Student: How does a binder grip a patch of thioredoxin made largely of loops, where a tryptophan, prolines and exposed backbone lie between charged side chains?

The target is: MASEKVLQLTDAEFDNAVQSDQPTLVDFWAPWCGPCKAIGPVIEDLAEEYEGKVAIAKMNVDDNPATPGKFGIRAIPTIILFKKGEVVDQVTGSVGKAQLVEMLGKVC

The starting minibinder, 73 residues long, is: SDDLREMRRLLREAEEAGFDPDSDAFREMRRMLREKYGIDPDELGFDLDDPAEKAVYAASIPFRMKRAARAAQ

The two are predicted to dock like this:
């Protein structure tokens, strides 16, 4: 159950979302991925804390295969930070809130 | 799919064997990935002695299988 402040992106919506004026952090995940689910509460916290500053989003890679391929994602979870459509930073694997806060500091 | 179900079984067995490269489960997993999916499980870059990286490795195998299957359509 995700916070209403976490955007659920699809392949169709992706380009518009990451090219907006607001930076966007995207969590690439799948329902059967244990490590992906472990990050969920952190993503929800960030969506509350960065409301109005950074869009916090998730993309289910089972239902949306095109975008992960475009960015060469080879493992999940992968979290990518975008600004004006460009990748600012990326992390793969186990990541904690402190690391994500440091990442977000690059854009706000 | 039947391959994804079989792979989850093989991953569970490989993990129980500590991802020993000589275990039967790991050998069979490697064969399926290489022969049917063109995926080299030895080149994913994870430290399989680290439990957190092991979990990411195990989750990433089905992800890559699904991507490879879609690309082959």
């Amino acid at each position: 159950m995700a916070s209403e402040k976490v955007l659920q992106l699809t392949d169709a919506e992706f380009d518009n979302a990451v090219q907006s004026d607001q930076p966007t952090l995207v969590d690439f995940w799948a329902p059967w991925c244990g490590p992906c689910k472990a990050i969920g509460p952190v993503i929800e916290d960030l969506a509350e804390e960065y409301e109005g500053k950074v869009a916090i989003a998730k993309m289910n890679v089972d239902d949306n295969p095109a975008t992960p391929g475009k960015f060469g994602i080879r493992a999940i979870p992968t979290i990518i930070l975008f600004k004006k459509g460009e990748v600012v930073d990326q992390v793969t694997g186990s990541v904690g809130k402190a690391q994500l806060v440091e990442m977000l500091g690059k854009v706000c | 799919s039947d391959d994804l179900r079989e792979m989850r079984r093989l991953l569970r067995e490989a993990e129980e064997a500590g991802f020993d490269p000589d275990s039967d489960a790991f050998r069979e997993m490697r064969r399926m990935l290489r022969e049917k999916y063109g995926i080299d499980p030895d080149e994913l870059g994870f430290d399989l002695d680290d439990p957190a990286e092991k979990a990411v490795y195990a989750a990433s195998i089905p992800f890559r299988m699904k991507r490879a299957a879609r690309a082959a359509q």

Tutor: It has to cover nonpolar surface while leaving polar groups with partners. All structures and outcomes here are computed predictions, not assay results. Each round changes the best binder so far, the template, and is compared with it.

Student: Do p.Phe63Val and p.Arg67Tyr make it bind better?

Tutor: No, predicted binding is far worse. Both sit in helix 3. In the template, Phe63 nestles among target Trp32, Val61, Pro68 and Ile73 through Ile76, while Arg67 hydrogen-bonds to the target's Ile73 backbone. The variant cannot be placed reliably, and either loss could matter.

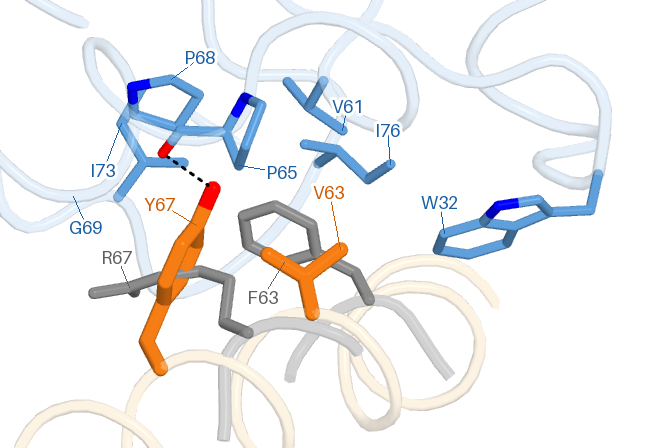
Changes p.Phe63Val and p.Arg67Tyr, with old side chains gray, new ones orange, and target residues including Trp32 and Ile73 blue. These views use one predicted model apiece and draw its polar contacts as dashes; the text goes by what most predictions agree on, which may be fewer bonds.

Student: Are p.Leu44Phe and p.Phe63Leu harmful or helpful?

Tutor: Very harmful, the prediction says. Binder Leu44, in a loop, only grazes target Arg74, so losing the well-surrounded Phe63 ring seems the likelier cause. There is no dependable complex to confirm that.

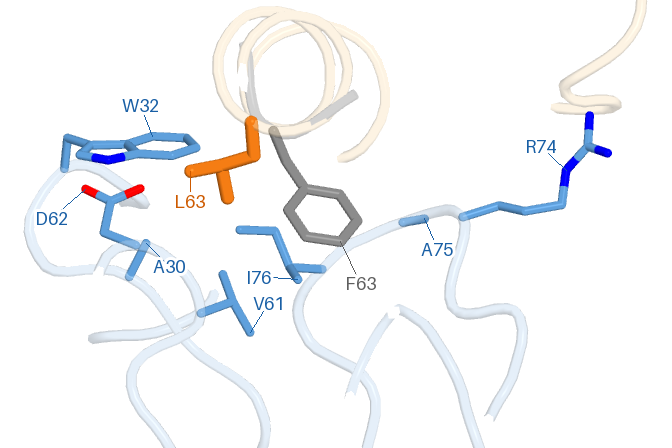
Change p.Phe63Leu, overlaid on the template's pose, near target Trp32, Val61 and Ile76.

Student: Would p.Ala52Leu with p.Ala59Tyr bind weaker than the template, or stronger?

Tutor: Weaker, as modelled, and its placement is uncertain. In the template's helix 3, Ala52 brushes target Ser94 and Ala59 rests against target Cys33. Tyrosine may be too bulky to replace that methyl group.

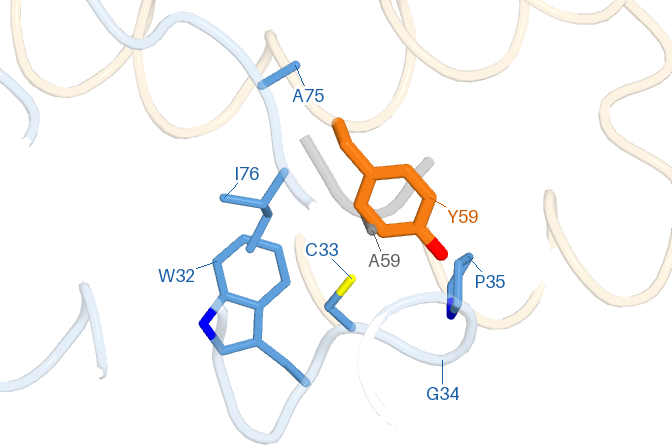
Change p.Ala59Tyr beside target Trp32, Cys33 and Pro35.

Student: Quick check on p.Val56Asn and p.Lys66His: gain, loss, or wash?

Tutor: A large predicted loss. On helix 3, Val56 fits against target Pro35, Pro77 and Gly93, and Lys66 forms a salt bridge with target Asp62. No clear binding mode emerges, but a polar amide and a shorter, mostly neutral histidine plausibly suit neither job.

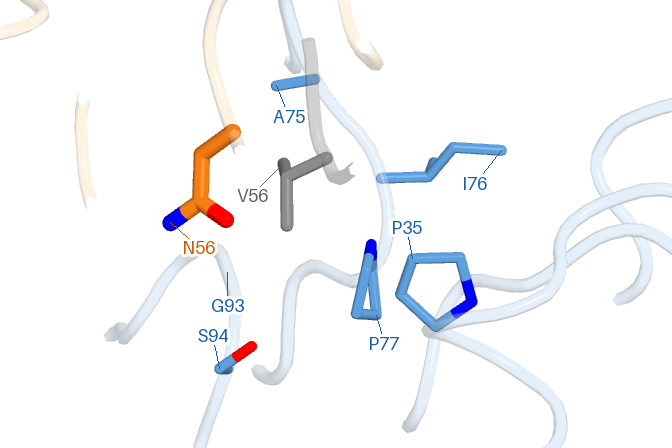
Change p.Val56Asn, overlaid on the template's pose, near target Pro35, Pro77 and Gly93.

Student: Do p.Glu43Leu and p.Ala59Ile improve binding?

Tutor: No, computed binding falls sharply, with no trustworthy arrangement. The binder's loop residue Glu43 hardly reaches target Arg74. Branched isoleucine may crowd target Cys33, although removing a negative charge could also contribute.

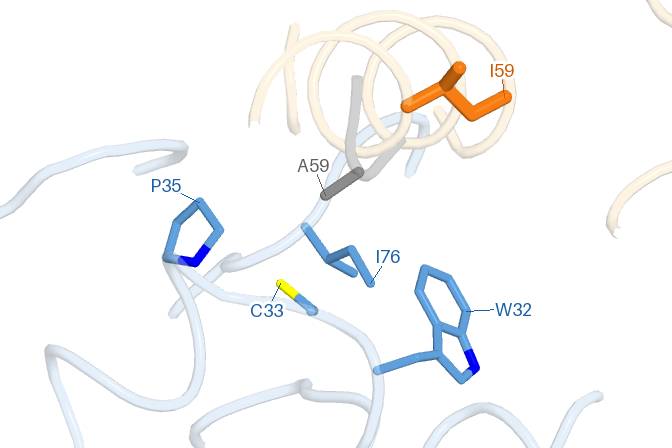
Change p.Ala59Ile, overlaid on the template's pose, near target Cys33 and Pro35.

Student: Are p.Val56His and p.Arg64Tyr harmful or helpful?

Tutor: Very harmful, by prediction. Arg64, on helix 3, lies against target Arg74 despite their like charges, while Val56 meets the target's prolines. Histidine might fit poorly there, but the variant's position is too uncertain to tell.

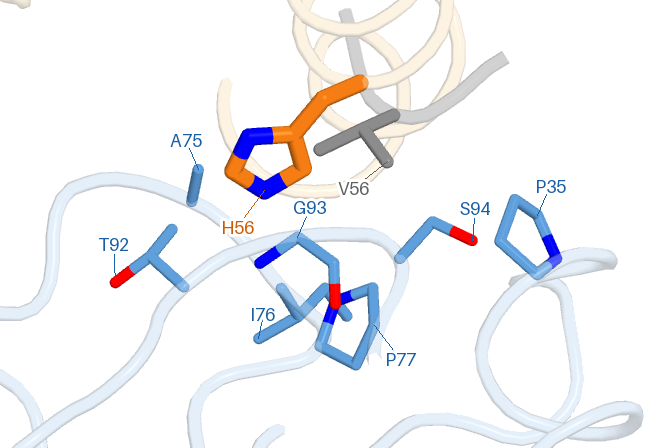
Change p.Val56His among target Pro35, Pro77 and Gly93.

Student: Would p.Pro62Met with p.Phe63Asp bind weaker or stronger?

Tutor: Far weaker is the expectation, with no convincing complex. Binder Pro62, in helix 3, normally touches target Trp32. Aspartate would put a charge into Phe63's largely nonpolar surroundings, which is probably costly.

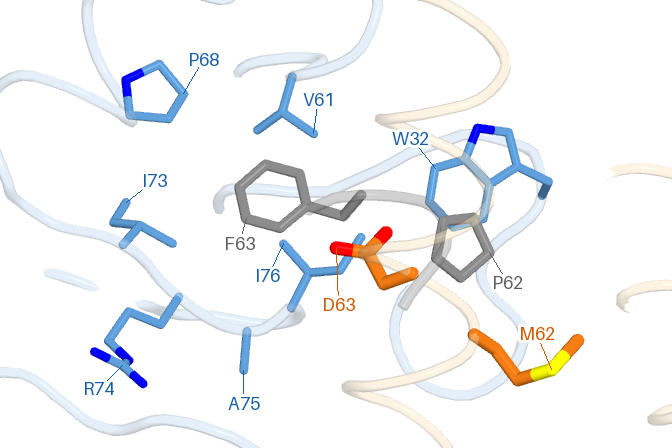
Changes p.Pro62Met and p.Phe63Asp, overlaid on the template's pose, near target Trp32, Val61 and Ile76.

Student: And p.Arg64Leu with p.Arg67Gln: gain, loss, or wash?

Tutor: A large predicted gain, and both enter the template. Leu64 keeps the contact with target Arg74 without the positive charge, presumably relieving repulsion. Gln67 hydrogen-bonds to the target backbone at Pro65 instead of Ile73. Binder Phe19 and Lys66 also gain contact with target Trp32. Neither change can take the credit alone.

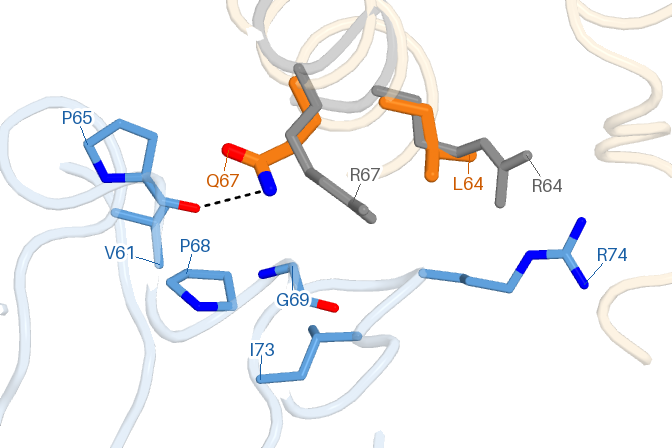
Changes p.Arg64Leu and p.Arg67Gln with target Pro65, Ile73 and Arg74.

Student: Do p.Val56Thr and p.Phe63Pro make this template bind better?

Tutor: No, modelled binding is far worse, and the binder finds no reliable seat. Threonine adds a hydroxyl where Val56 meets the target's prolines. Proline removes the ring lying against target Val61 and Ile76, and may distort helix 3.

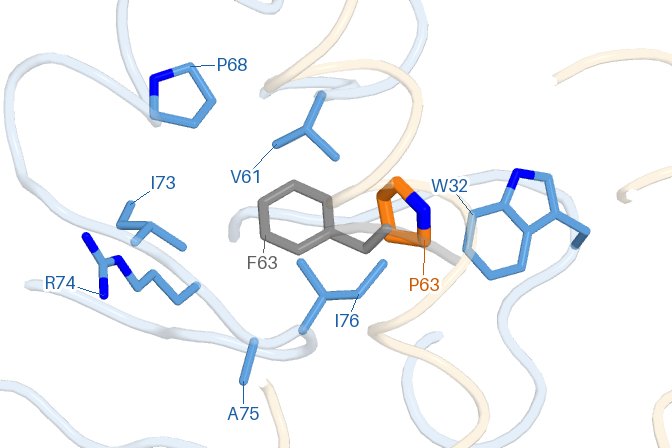
Change p.Phe63Pro near target Val61, Pro68 and Ile76.

Student: Are p.Phe46Met and p.Ala55Ile harmful or helpful?

Tutor: Harmful, going by the prediction. The binder's loop residue Phe46 leans on target Ala75, which methionine scarcely reaches. On helix 3, Ile55 touches target Pro35 as alanine does. The thinner loop contact may be responsible, though isoleucine's bulk could matter too.

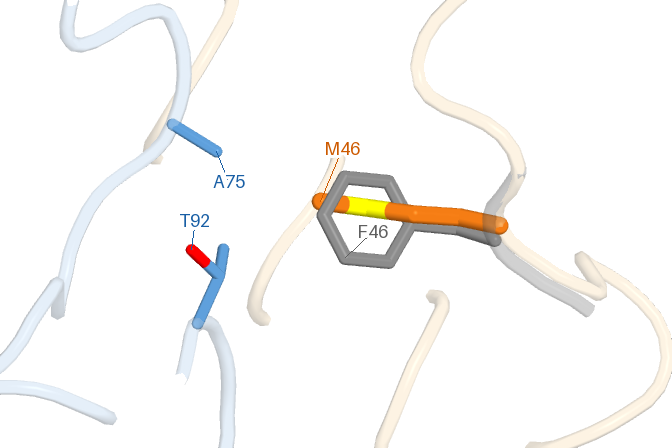
Change p.Phe46Met beside target Ala75 and Thr92.

Student: Would p.Ala52Glu with p.Pro62Tyr bind weaker or stronger?

Tutor: Stronger, as computed, so both join the template. Glu52, like alanine, only skims target Ser94. Tyr62 keeps the contact with target Trp32, and binder Phe63 regains its own. An aromatic ring plausibly suits tryptophan's broad face, but the two changes are not separated.

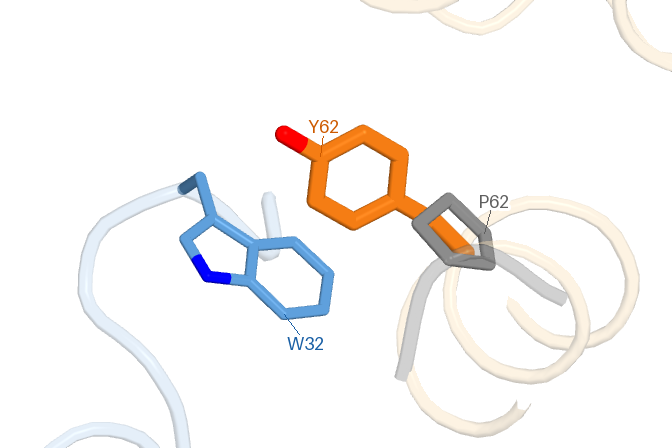
Change p.Pro62Tyr beside target Trp32.

Student: Quick check on p.Phe19Leu and p.Asp40Gln: gain, loss, or wash?

Tutor: A predicted wash, so the template stays. Both are in binder loops. Leu19 still touches target Trp32, and Gln40 gives up only a marginal contact with target Arg74.

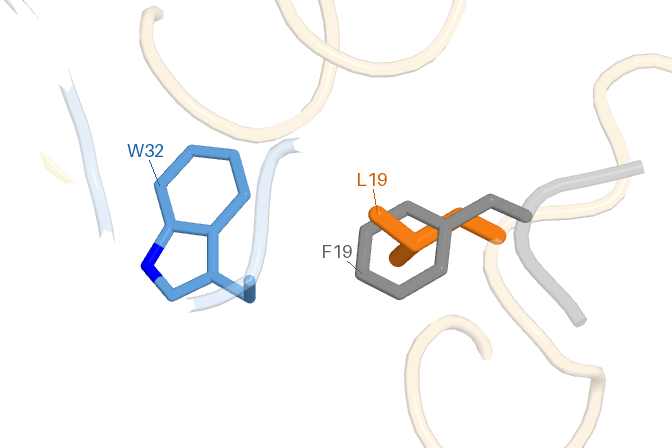
Change p.Phe19Leu beside target Trp32.

Student: Do p.Phe19Gly and p.Tyr62Trp improve binding?

Tutor: No, predicted binding drops. Trp62 still meets target Trp32, but Gly19 does not, and binder Phe63 loses that contact too. The larger ring may displace its neighbor, or glycine may loosen the loop.

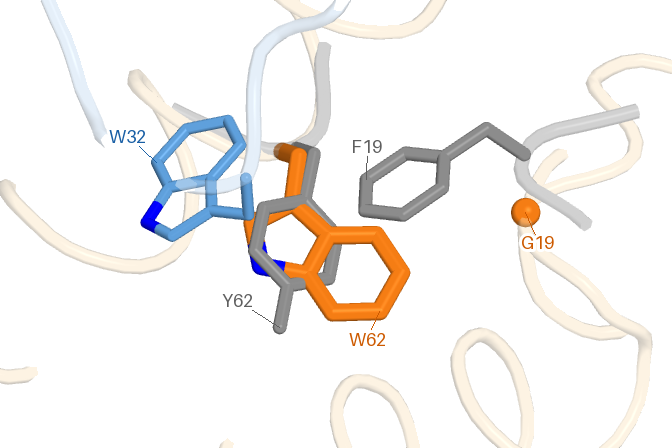
Changes p.Phe19Gly and p.Tyr62Trp around target Trp32.

Student: Are p.Phe19Asn and p.Phe63Tyr harmful or helpful?

Tutor: Neither, as modelled, and neither is kept. Asn19 lets go of target Trp32. Tyr63 preserves phenylalanine's contacts and adds a hydrogen bond to the target's Ile73 backbone. Both effects may be small, or they may cancel.

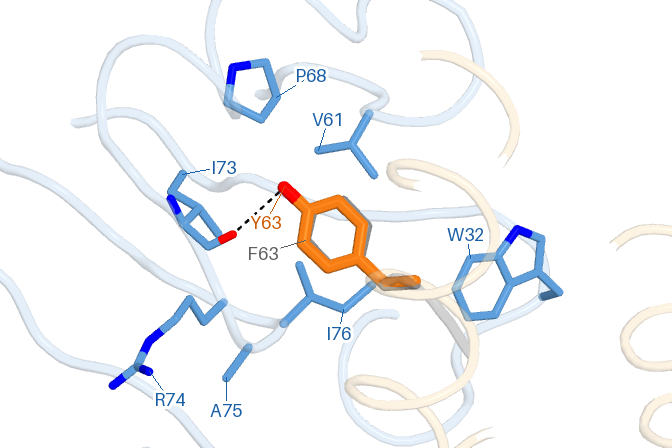
Change p.Phe63Tyr among target Trp32, Pro68 and Ile73.

Student: Would p.Ala59Ser with p.Ser60Asn bind weaker or stronger?

Tutor: Far weaker, by prediction. Ser59 only brushes target Cys33 and nearby residues. Ser60, also in helix 3, hydrogen-bonds to the target's Ile76 backbone, whereas Asn60 bonds to that of Ala75. Binder Leu44 and Phe46 lose their hold on target Arg74 and Ala75, despite a new salt bridge from binder Glu43 to that arginine. The larger side chains seem to upset a close fit.

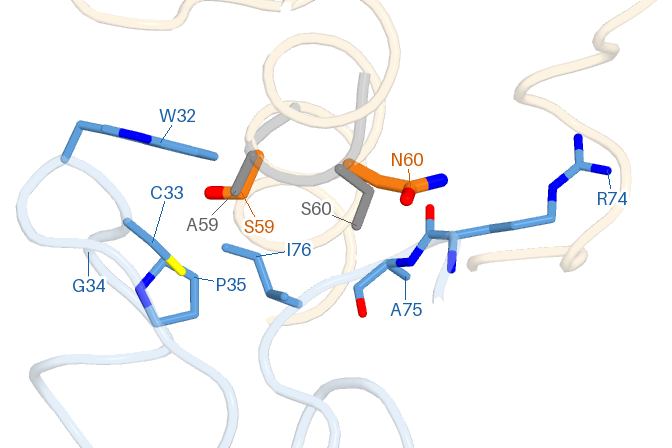
Changes p.Ala59Ser and p.Ser60Asn near target Cys33, Ala75 and Ile76.

Student: And p.Ala52Glu's position changed again, as p.Glu52Phe, with p.Phe63Val: gain, loss, or wash?

Tutor: A large computed loss. Phe52 gains packing against target Pro35 and Ser94, but Val63 retains only target Trp32 and Ile76. Binder Gln67 picks up a hydrogen bond to the target's Ile73 backbone, while binder Arg70 loses its bond to the Asp62 backbone. Binder Val56 and Lys66 also part from target Pro77 and Trp32, respectively. Valine probably cannot fill the ring's space.

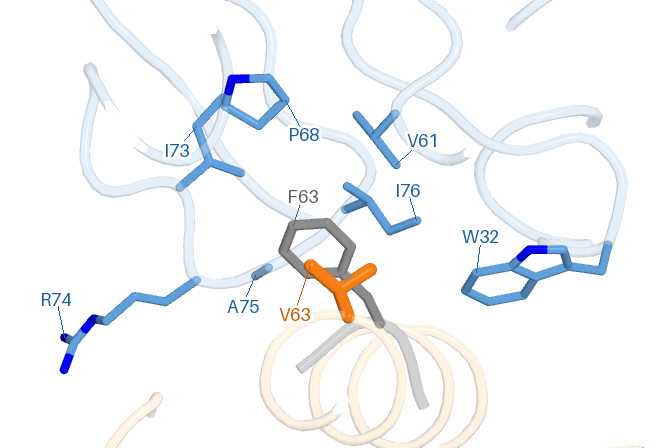
Change p.Phe63Val among target Trp32, Val61, Pro68 and Ile76.

Student: Which design is best overall?

Tutor: The one carrying p.Ala52Glu, p.Pro62Tyr, p.Arg64Leu and p.Arg67Gln. It is predicted to bind far better than the start, with a confidently modelled interface.

Its sequence is: SDDLREMRRLLREAEEAGFDPDSDAFREMRRMLREKYGIDPDELGFDLDDPEEKAVYAASIYFLMKQAARAAQ

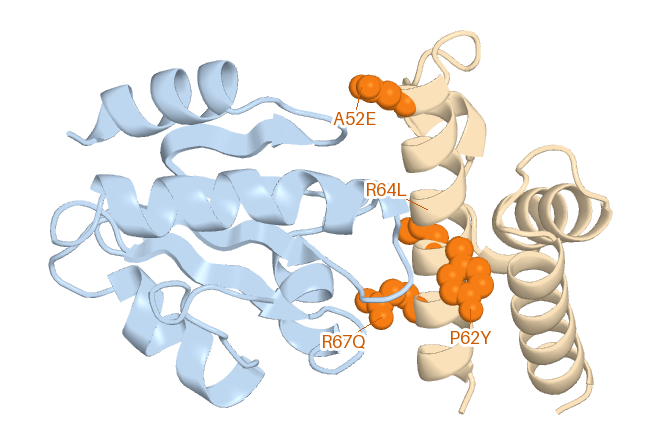
The final complex, with the target pale blue, the binder pale orange, and side chains that differ from the start as orange spheres.

Student: So what does thioredoxin want from a binder?

Tutor: The predictions favor an interface carried by helix 3, with phenylalanine or perhaps tyrosine at binder position 63. They favor compact binder residues nearby: Val56 against the target's prolines, Ala59 against its Cys33, and Ser60 bonding to its Ile76 backbone. Around these, binder Tyr62 meets target Trp32, uncharged Leu64, introduced with Gln67, meets target Arg74, and binder Lys66 and Arg70 pair with target Asp62. From a binder loop, Phe46 covers target Ala75, while position 19 seems more tolerant.

They disfavor nonaromatic residues at binder position 63, larger ones at 59 and 60, polar ones at 56, and positive charge facing target Arg74. Since every round pairs two changes, each preference remains an inference.